Engineer: The target is a type II toxin-antitoxin HicA family toxin from a Syntrophaceae bacterium: MQISLERGAMICNRFLVFSLPFLFPSGTLSYVNKKQRKTLADIYEKPTRCDVSWRAVESLFKAIGADIFEGRGSRVSVVFDQRVLDIHKPHPSGEMKKYAVEKIRDFLAVIGVKP

The starting minibinder is: MILKIMITVKMLRNARPKSGEELISLYETIKSVLMYIKYLIRKLKKAKKSKKTIKSIKILKKLYKKLMKTKKKYRKKAWKVYKKNHKARKKAAA

Folding the sequences together gives this model.
């Protein structure tokens, strides 16, 4: 019932949205550009890089359809497919701490997004 | 294809979710349609320019703006449901 679950939970007014199969193209990565694919590769690189920017990570998450919710201070929550990743972002122009990149890598692996 | 997208956007904007589950399903569907519209605009911009292509891009941009407005309307409520579900999953896993 994946489409039916969307229909069941999404049937807010009992309308049929499922007649548009072209709205669900294969492969989440079809929505990412070359720069975002490089960011994805950088996140998976070992040893963990120290020069991955938050702006690049944010751009990648948005491209794959995740939502980013800001919390108190530097806290952000990334939501994809009802899974939540809680991390701290650096200062606006700063680079991610290595442990945050590792958490992001693990999250991407769990949701099936790999370079 | 544009006609089907126009109908879908109208249906999503007029939806009235009655539960947290319906709200999340609506919110996720809106996100998927927004991503698809943006993908189509990107593809059309790379295609050979024609009056039909330019008109299609303008229509798609208008639909994107309307549907994004609806997404923003539900954003806070969706986050509350995501947080509730997340806490429940963490508690059950512990």
């Amino acid at each position: 019932m994946q489409i039916s679950l969307e229909r069941g939970a999404m049937i807010c007014n009992r309308f049929l949205v499922f007649s548009l199969p072209f709205l669900f193209p294969s492969g989440t990565l079809s929505y990412v550009n070359k720069k975002q694919r490089k960011t994805l590769a950088d996140i998976y690189e070992k040893p963990t890089r120290c020069d991955v920017s938050w702006r690049a990570v944010e751009s990648l998450f948005k491209a794959i359809g995740a939502d980013i919710f800001e919390g108190r201070g530097s806290r952000v929550s990334v939501v994809f497919d009802q899974r939540v990743l809680d991390i701290h972002k650096p200062h606006p122009s700063g680079e991610m701490k290595k442990y945050a990149v590792e958490k992001i890598r693990d999250f991407l692996a769990v949701i099936g997004v790999k370079p | 294809m544009i006609l089907k997208i126009m109908i879908t956007v109208k249906m999503l904007r007029n939806a009235r979710p009655k539960s947290g589950e319906e709200l999340i399903s609506l919110y996720e569907t809106i996100k998927s349609v927004l991503m698809y519209i943006k993908y189509l605009i990107r593809k059309l911009k790379k295609a050979k320019k024609s009056k039909k292509t330019i008109k299609s891009i303008k229509i798609l941009k208008k639909l994107y703006k309307k549907l994004m407005k609806t997404k923003k309307k539900y954003r806070k409520k969706a986050w509350k449901v995501y947080k509730k579900n997340h806490k429940a999953r963490k508690k059950a896993a512990a």

Where does it sit?

Analyst: Binder helices 2 and 3 meet target strands bearing D67, F69 and V79, nearby Q82, and a largely hydrophobic patch from F22 to Y31. All structures and binding outcomes here are computed, not measured.

Engineer: What do E21Q, S25N and R42K do in helix 2?

Analyst: Only R42 reaches the target beforehand, grazing its Y31. Predicted binding is about unchanged. The pose shifts, with Q21 and N25 making only faint contacts, so the start remains the current lead.

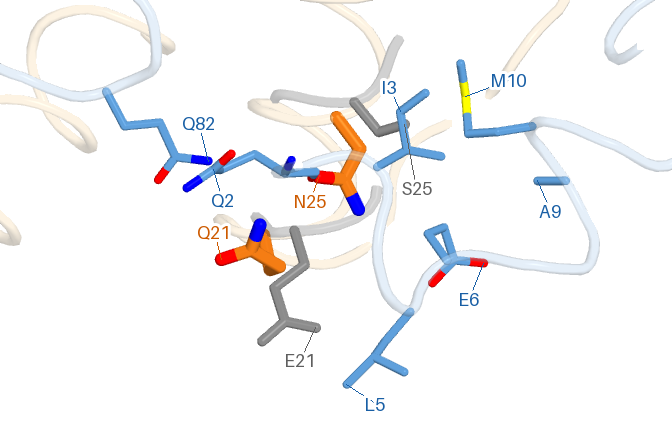
S25N and E21Q, with old side chains gray, new ones orange, and target residues including M10 and Q82 blue. Here and below, any dashes link polar atoms that lie close in one sampled model; the text goes by what most predictions agree on, which may be fewer bonds.

Engineer: And R16L, I24L, Y27N and R89T?

Analyst: Loop residue R16 has no steady partner, Y27 hydrogen-bonds to target D67, and I24 and R89 meet target Q82. This candidate is predicted to impair binding greatly. No reliable pose emerges, so contacts cannot explain why.

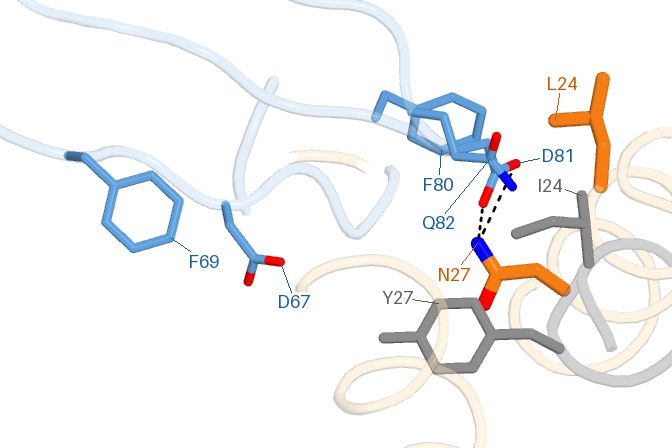
Y27N and I24L beside target D67, F69 and Q82.

Engineer: What about I24G with Y82E?

Analyst: Both old residues touch target Q82, and Y82 in helix 3 also covers target F69 and V79. Predicted binding is sharply impaired. Glutamate loses F69 and glycine hardly reaches Q82, suggesting that nonpolar bulk matters here.

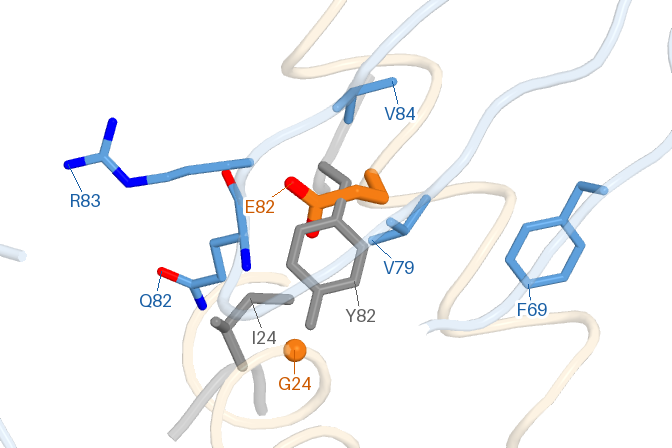
Y82E and I24G near target F69, V79 and Q82.

Engineer: How about M11K, S32K and Y36W?

Analyst: M11 and S32 brush target V17 and F24 respectively, while Y36 in helix 2 lies against target F22, L23 and P25. The edits are predicted to improve binding, and this becomes the current lead. In a shifted pose, W36 meets target L20 and F24 and hydrogen-bonds to target Y31. Its larger ring plausibly fills this hydrophobic patch better, though its effect is not isolated.

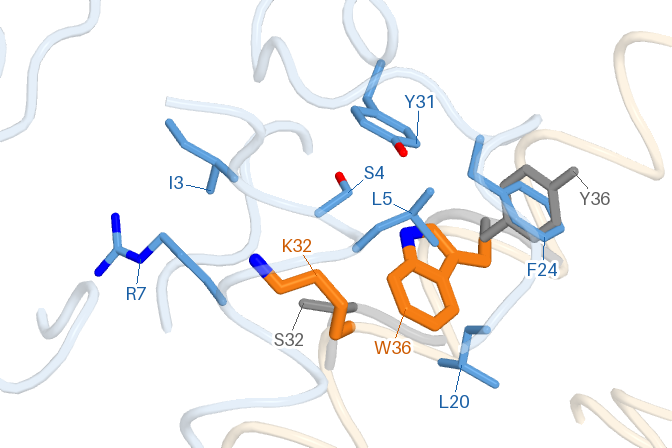
Y36W and S32K with target R7, L20, F24 and Y31.

Engineer: Then K4A and K10S, in helix 1?

Analyst: Neither lysine has a steady target contact. Predicted binding improves, making this the current lead. A4 and I7 now rest against target V17, and binder T8 hydrogen-bonds to its backbone, while S10 stays free. Removing long, charged side chains may let the helix approach this hydrophobic loop.

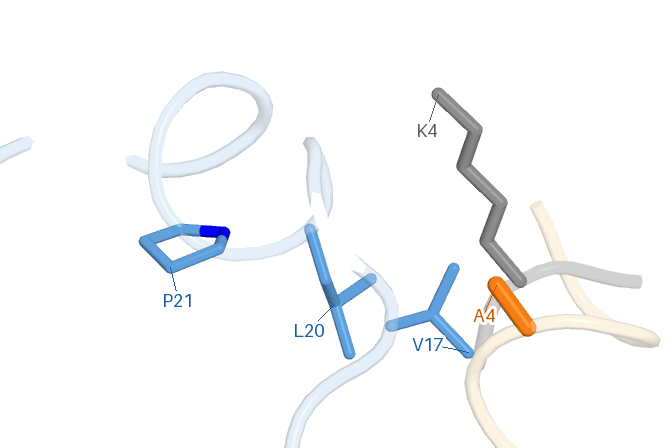
K4A beside target V17, L20 and P21.

Engineer: What happens with I7R and K31T?

Analyst: I7 touches target V17, while K31 in helix 2 meets target D67 and hydrogen-bonds to the target's G65 backbone. Predicted binding holds roughly level, so neither edit is kept. T31 still touches G65, but V17 contacts are lost. New ones, including a hydrogen bond from binder H86 to target D86, may compensate.

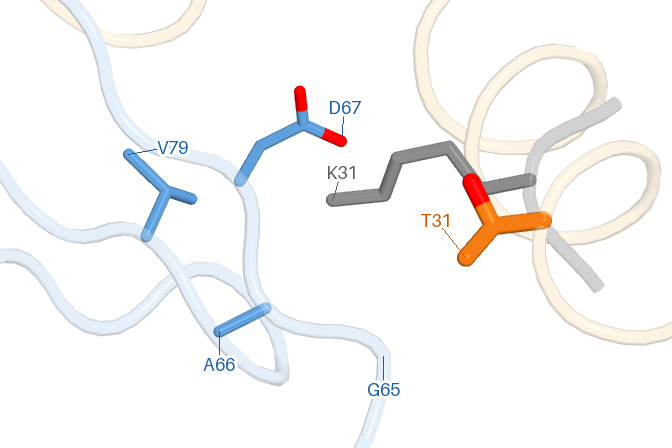
K31T near target G65 and D67.

Engineer: And I5V, K11Y and W79V?

Analyst: I5 meets target L20, K11 meets target F15, and W79 in helix 3 spans target F69, S77 and V79. The prediction is severely impaired binding. Binder position 79 keeps only F69, V5 loses contact, and Y11 moves to target N13. The valines are probably too short to cover the same surfaces.

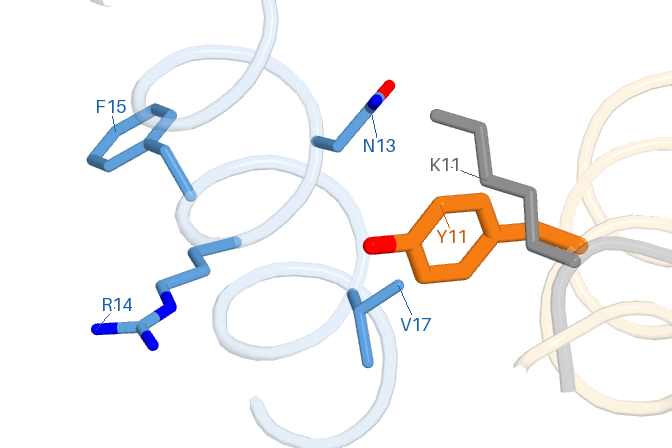
K11Y with target N13, F15 and V17.

Engineer: What of A4R, Y82H and R89I?

Analyst: A4 sits against target V17, Y82 covers target F69, V79 and Q82, and R89 hydrogen-bonds to that glutamine's backbone. These edits are predicted to impair binding heavily. R4 finds target S19, but other helix 1 contacts go, H82 misses F69, and I89 loses the hydrogen bond. Any of these losses could contribute.

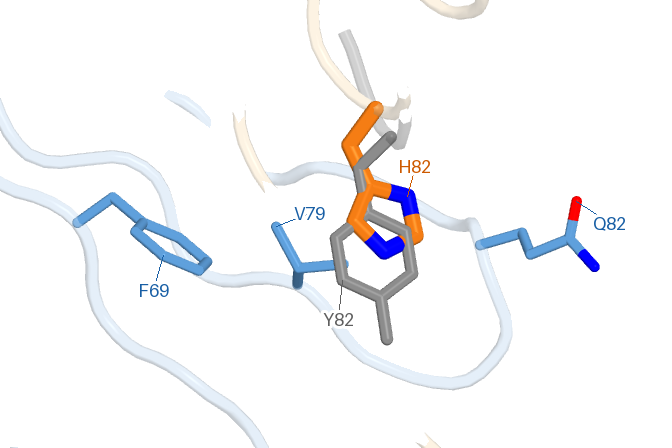
Y82H beside target F69, V79 and Q82.

Engineer: How do E28V and K71D fare?

Analyst: E28 skims target M10, and K71 in helix 3 forms a salt bridge with target D67. The pair is predicted to impair binding. V28 has no steady partner, and D71 puts a negative charge beside D67, probably turning attraction into repulsion.

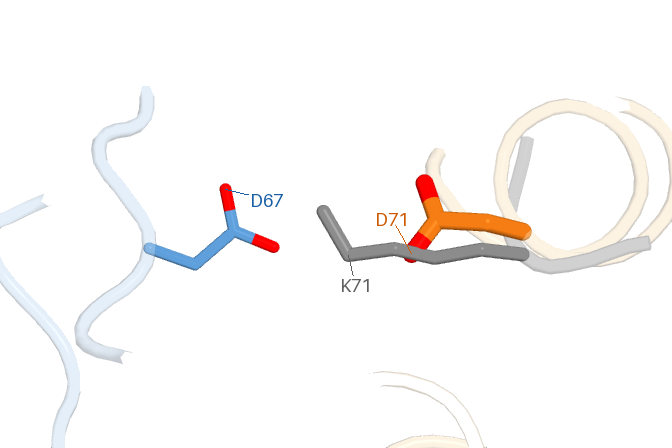
K71D next to target D67.

Engineer: What about S25T, R75H, Y82H and R89F?

Analyst: S25 lightly touches target M10 through C12, and Y82 and R89 hold the contacts just described. R75 in helix 3 makes a salt bridge to target D67, hydrogen-bonds to the target's I68 backbone and lies against its F69. Predicted binding is greatly impaired. H75 keeps only F69, while H82 and F89 lose target Q82, so missing polar contacts are a likely cause.

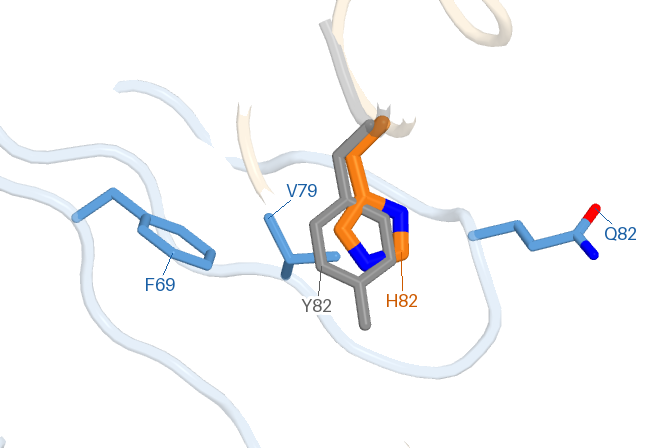
Y82H among target F69, V79 and Q82.

Engineer: And V33K with R75V?

Analyst: V33 in helix 2 grazes target L16, and R75 engages target D67, I68 and F69. This candidate is predicted to impair binding severely. K33 merely brushes target S19, and V75 retains just F69. Valine offers neither charge nor a side-chain hydrogen bond, which may explain the result.

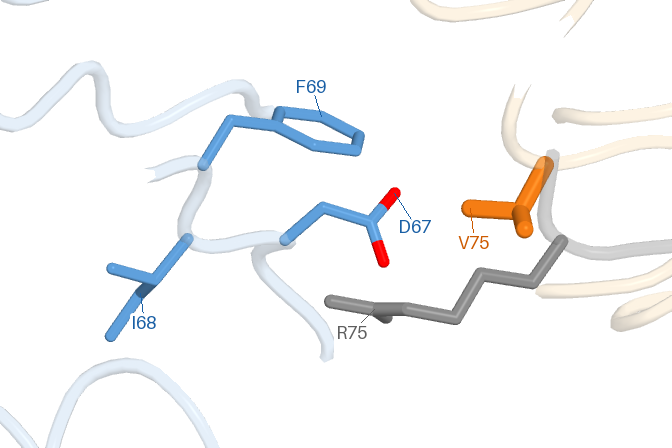
R75V with target D67, I68 and F69.

Engineer: What do K11F, K31M, L40A and R75L give?

Analyst: K11 touches target F15, L40 skims target F24, and K31 and R75 each meet target D67 and nearby backbone. Binding is predicted to be strongly impaired. F11 moves to target A9, A40 loses contact, and both backbone hydrogen bonds vanish with the salt bridge. L75 still reaches target F69, suggesting that nonpolar contact there is insufficient.

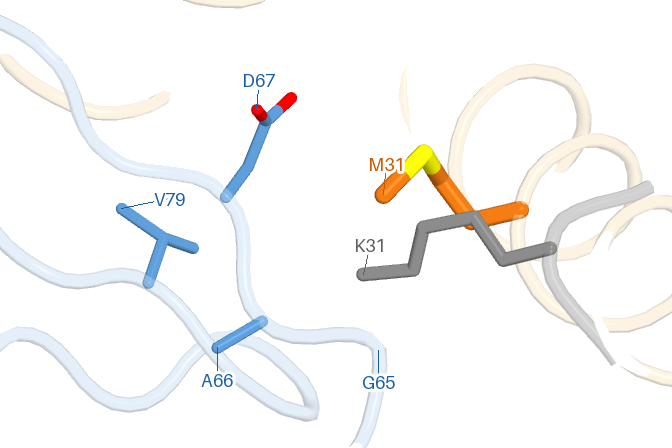
K31M beside target G65 and D67.

Engineer: How about L26I and N85Q?

Analyst: L26 in helix 2 rests against target F15, and N85 in helix 3 hydrogen-bonds to target Q82. Together the edits are predicted to impair binding. I26 loses F15 and Q85 only grazes Q82. The chemistry is conserved, so branching and length probably matter.

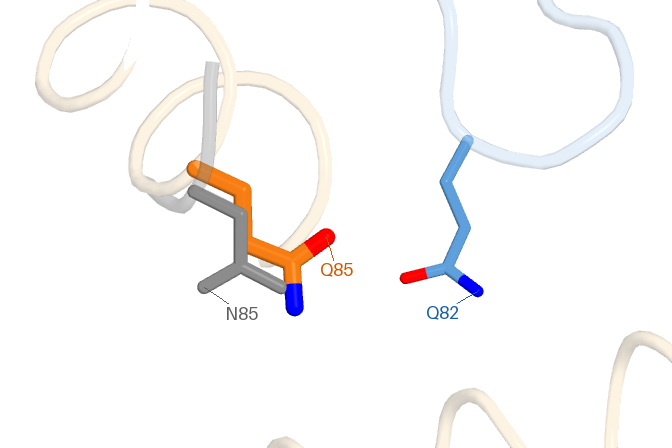
N85Q near target Q82.

Engineer: And E21K, E22D and Y39D, all in helix 2?

Analyst: E21 brushes target M10, E22 has no steady partner, and Y39 covers target F24, P25 and Y31. The prediction is impaired binding. K21 and D22 are unengaged, and D39 keeps only Y31. A small, charged side chain seems poorly suited to this cluster of rings.

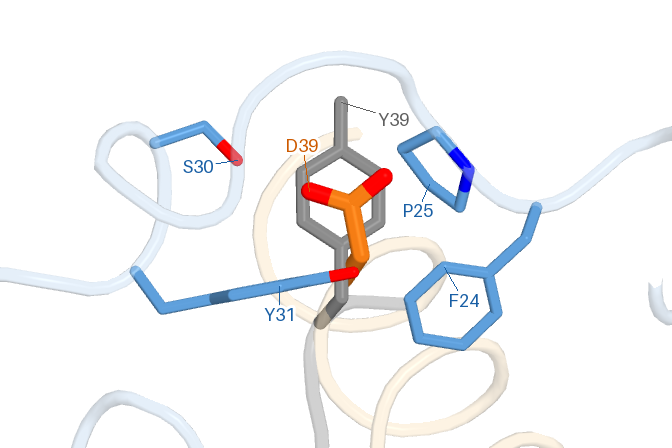
Y39D with target F24, P25 and Y31.

Engineer: What happens with L23I, K31T, K43Q and K72Q?

Analyst: Of these residues in helices 2 and 3, only K31 steadily touches the target, at G65 and D67. The candidate is predicted to improve binding and becomes the current lead. T31 sits against G65, the other three stay free, and binder E22 gains a salt bridge with target R14. K31T also appears in the level result alongside I7R, so that lysine seems dispensable, but the source of the gain is unclear.

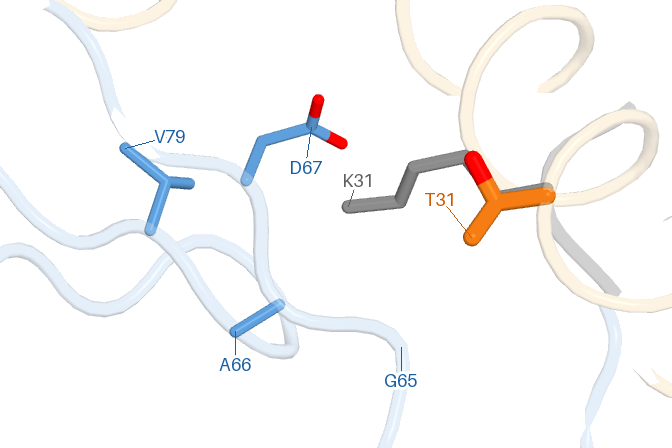
K31T beside target G65, A66 and D67.

Engineer: Then W79F, H86F and K90N, in helix 3?

Analyst: W79 spans target F69, S77 and V79, H86 touches target V84, and K90 is free. Predicted binding is impaired. F86 keeps V84, but F79 loses target V79, and binder Y82 slips off F69. As with valine, a smaller side chain at position 79 appears to cover too little of the strands.

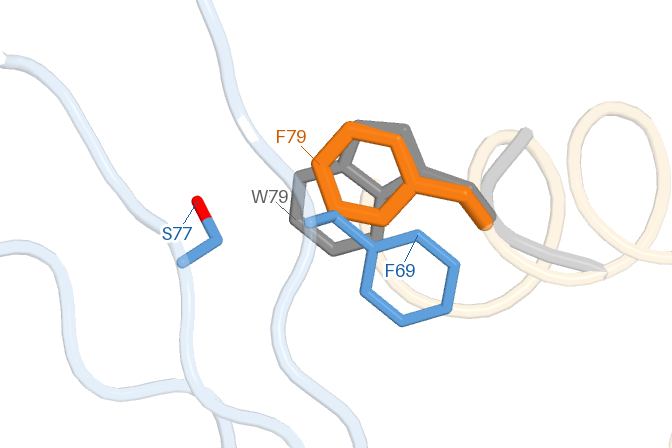
W79F near target F69 and S77, with the old binder laid onto the new pose.

Engineer: What about T8V, W36Y and R42T?

Analyst: T8 touches target L16 and L20 and hydrogen-bonds to the target's V17 backbone. W36 nestles among target L16, L20, P21, F24 and Y31, while R42 skims target S30 and Y31. These edits are predicted to impair binding. V8 keeps only L16, Y36 only L20, and T42 nothing steady. Losing the threonine hydroxyl and the larger ring may both count.

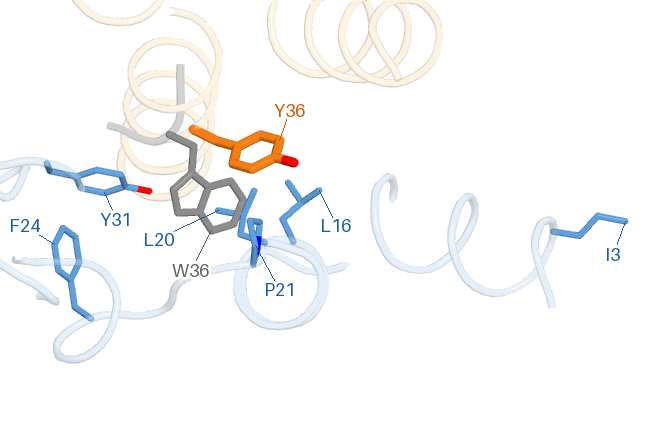
W36Y among target L16, L20, P21, F24 and Y31.

Engineer: And L26Q with E28I?

Analyst: L26 meets target F15, and E28 grazes target Q82. Binding is predicted to be impaired. I28 settles against target D81 and Q82, but Q26 loses F15 and several helix 1 contacts go. As with L26I, leucine's fit against F15 may be what is missed.

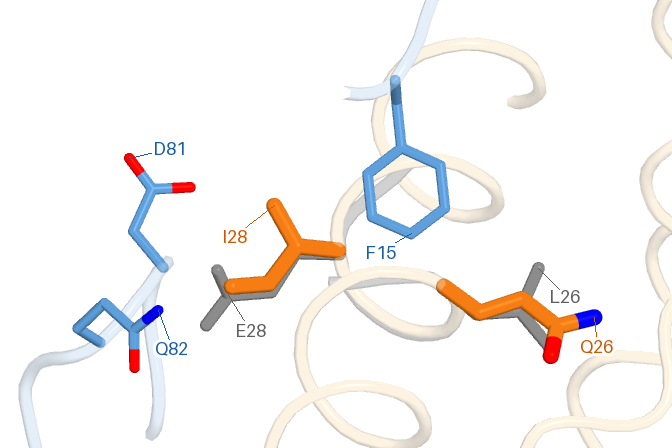
E28I and L26Q with target F15, D81 and Q82.

Engineer: Which design is best overall?

Analyst: The one carrying M11K, S32K, Y36W, K4A, K10S, L23I, K31T, K43Q and K72Q, which together are predicted to improve binding greatly over the start: MILAIMITVSKLRNARPKSGEEIISLYETITKVLMWIKYLIRQLKKAKKSKKTIKSIKILKKLYKKLMKTKQKYRKKAWKVYKKNHKARKKAAA

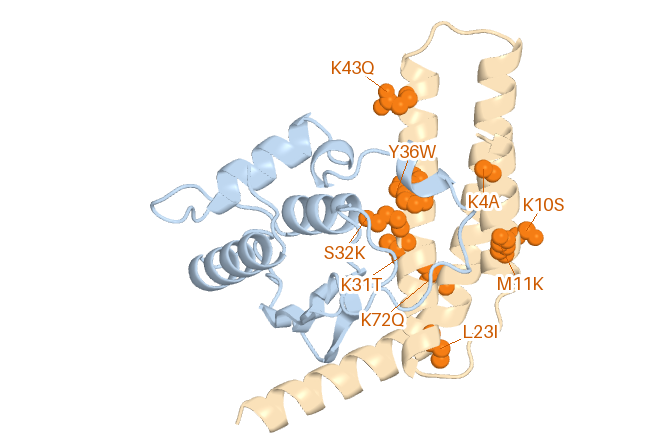
The final complex, with the target pale blue, the binder pale orange, and side chains that differ from the start as orange spheres.

Engineer: So what does this target want from a binder?

Analyst: The predictions favor positive charges at binder positions 71 and 75 facing target D67, with arginine at 75 also reaching the backbone, and large aromatics, W79 and Y82, over target F69 and V79. Binder Y27 and R89 supply further hydrogen bonds. Along the target's hydrophobic stretch from F15 to Y31, they favor binder W36, Y39 and L26, a small residue at 4 and a hydrogen-bonding threonine at 8. They disfavor acidic residues at 39, 71 or 82, smaller replacements for the aromatics, and uncharged residues at 75. Because the edits come in groups, each single-position preference remains an inference.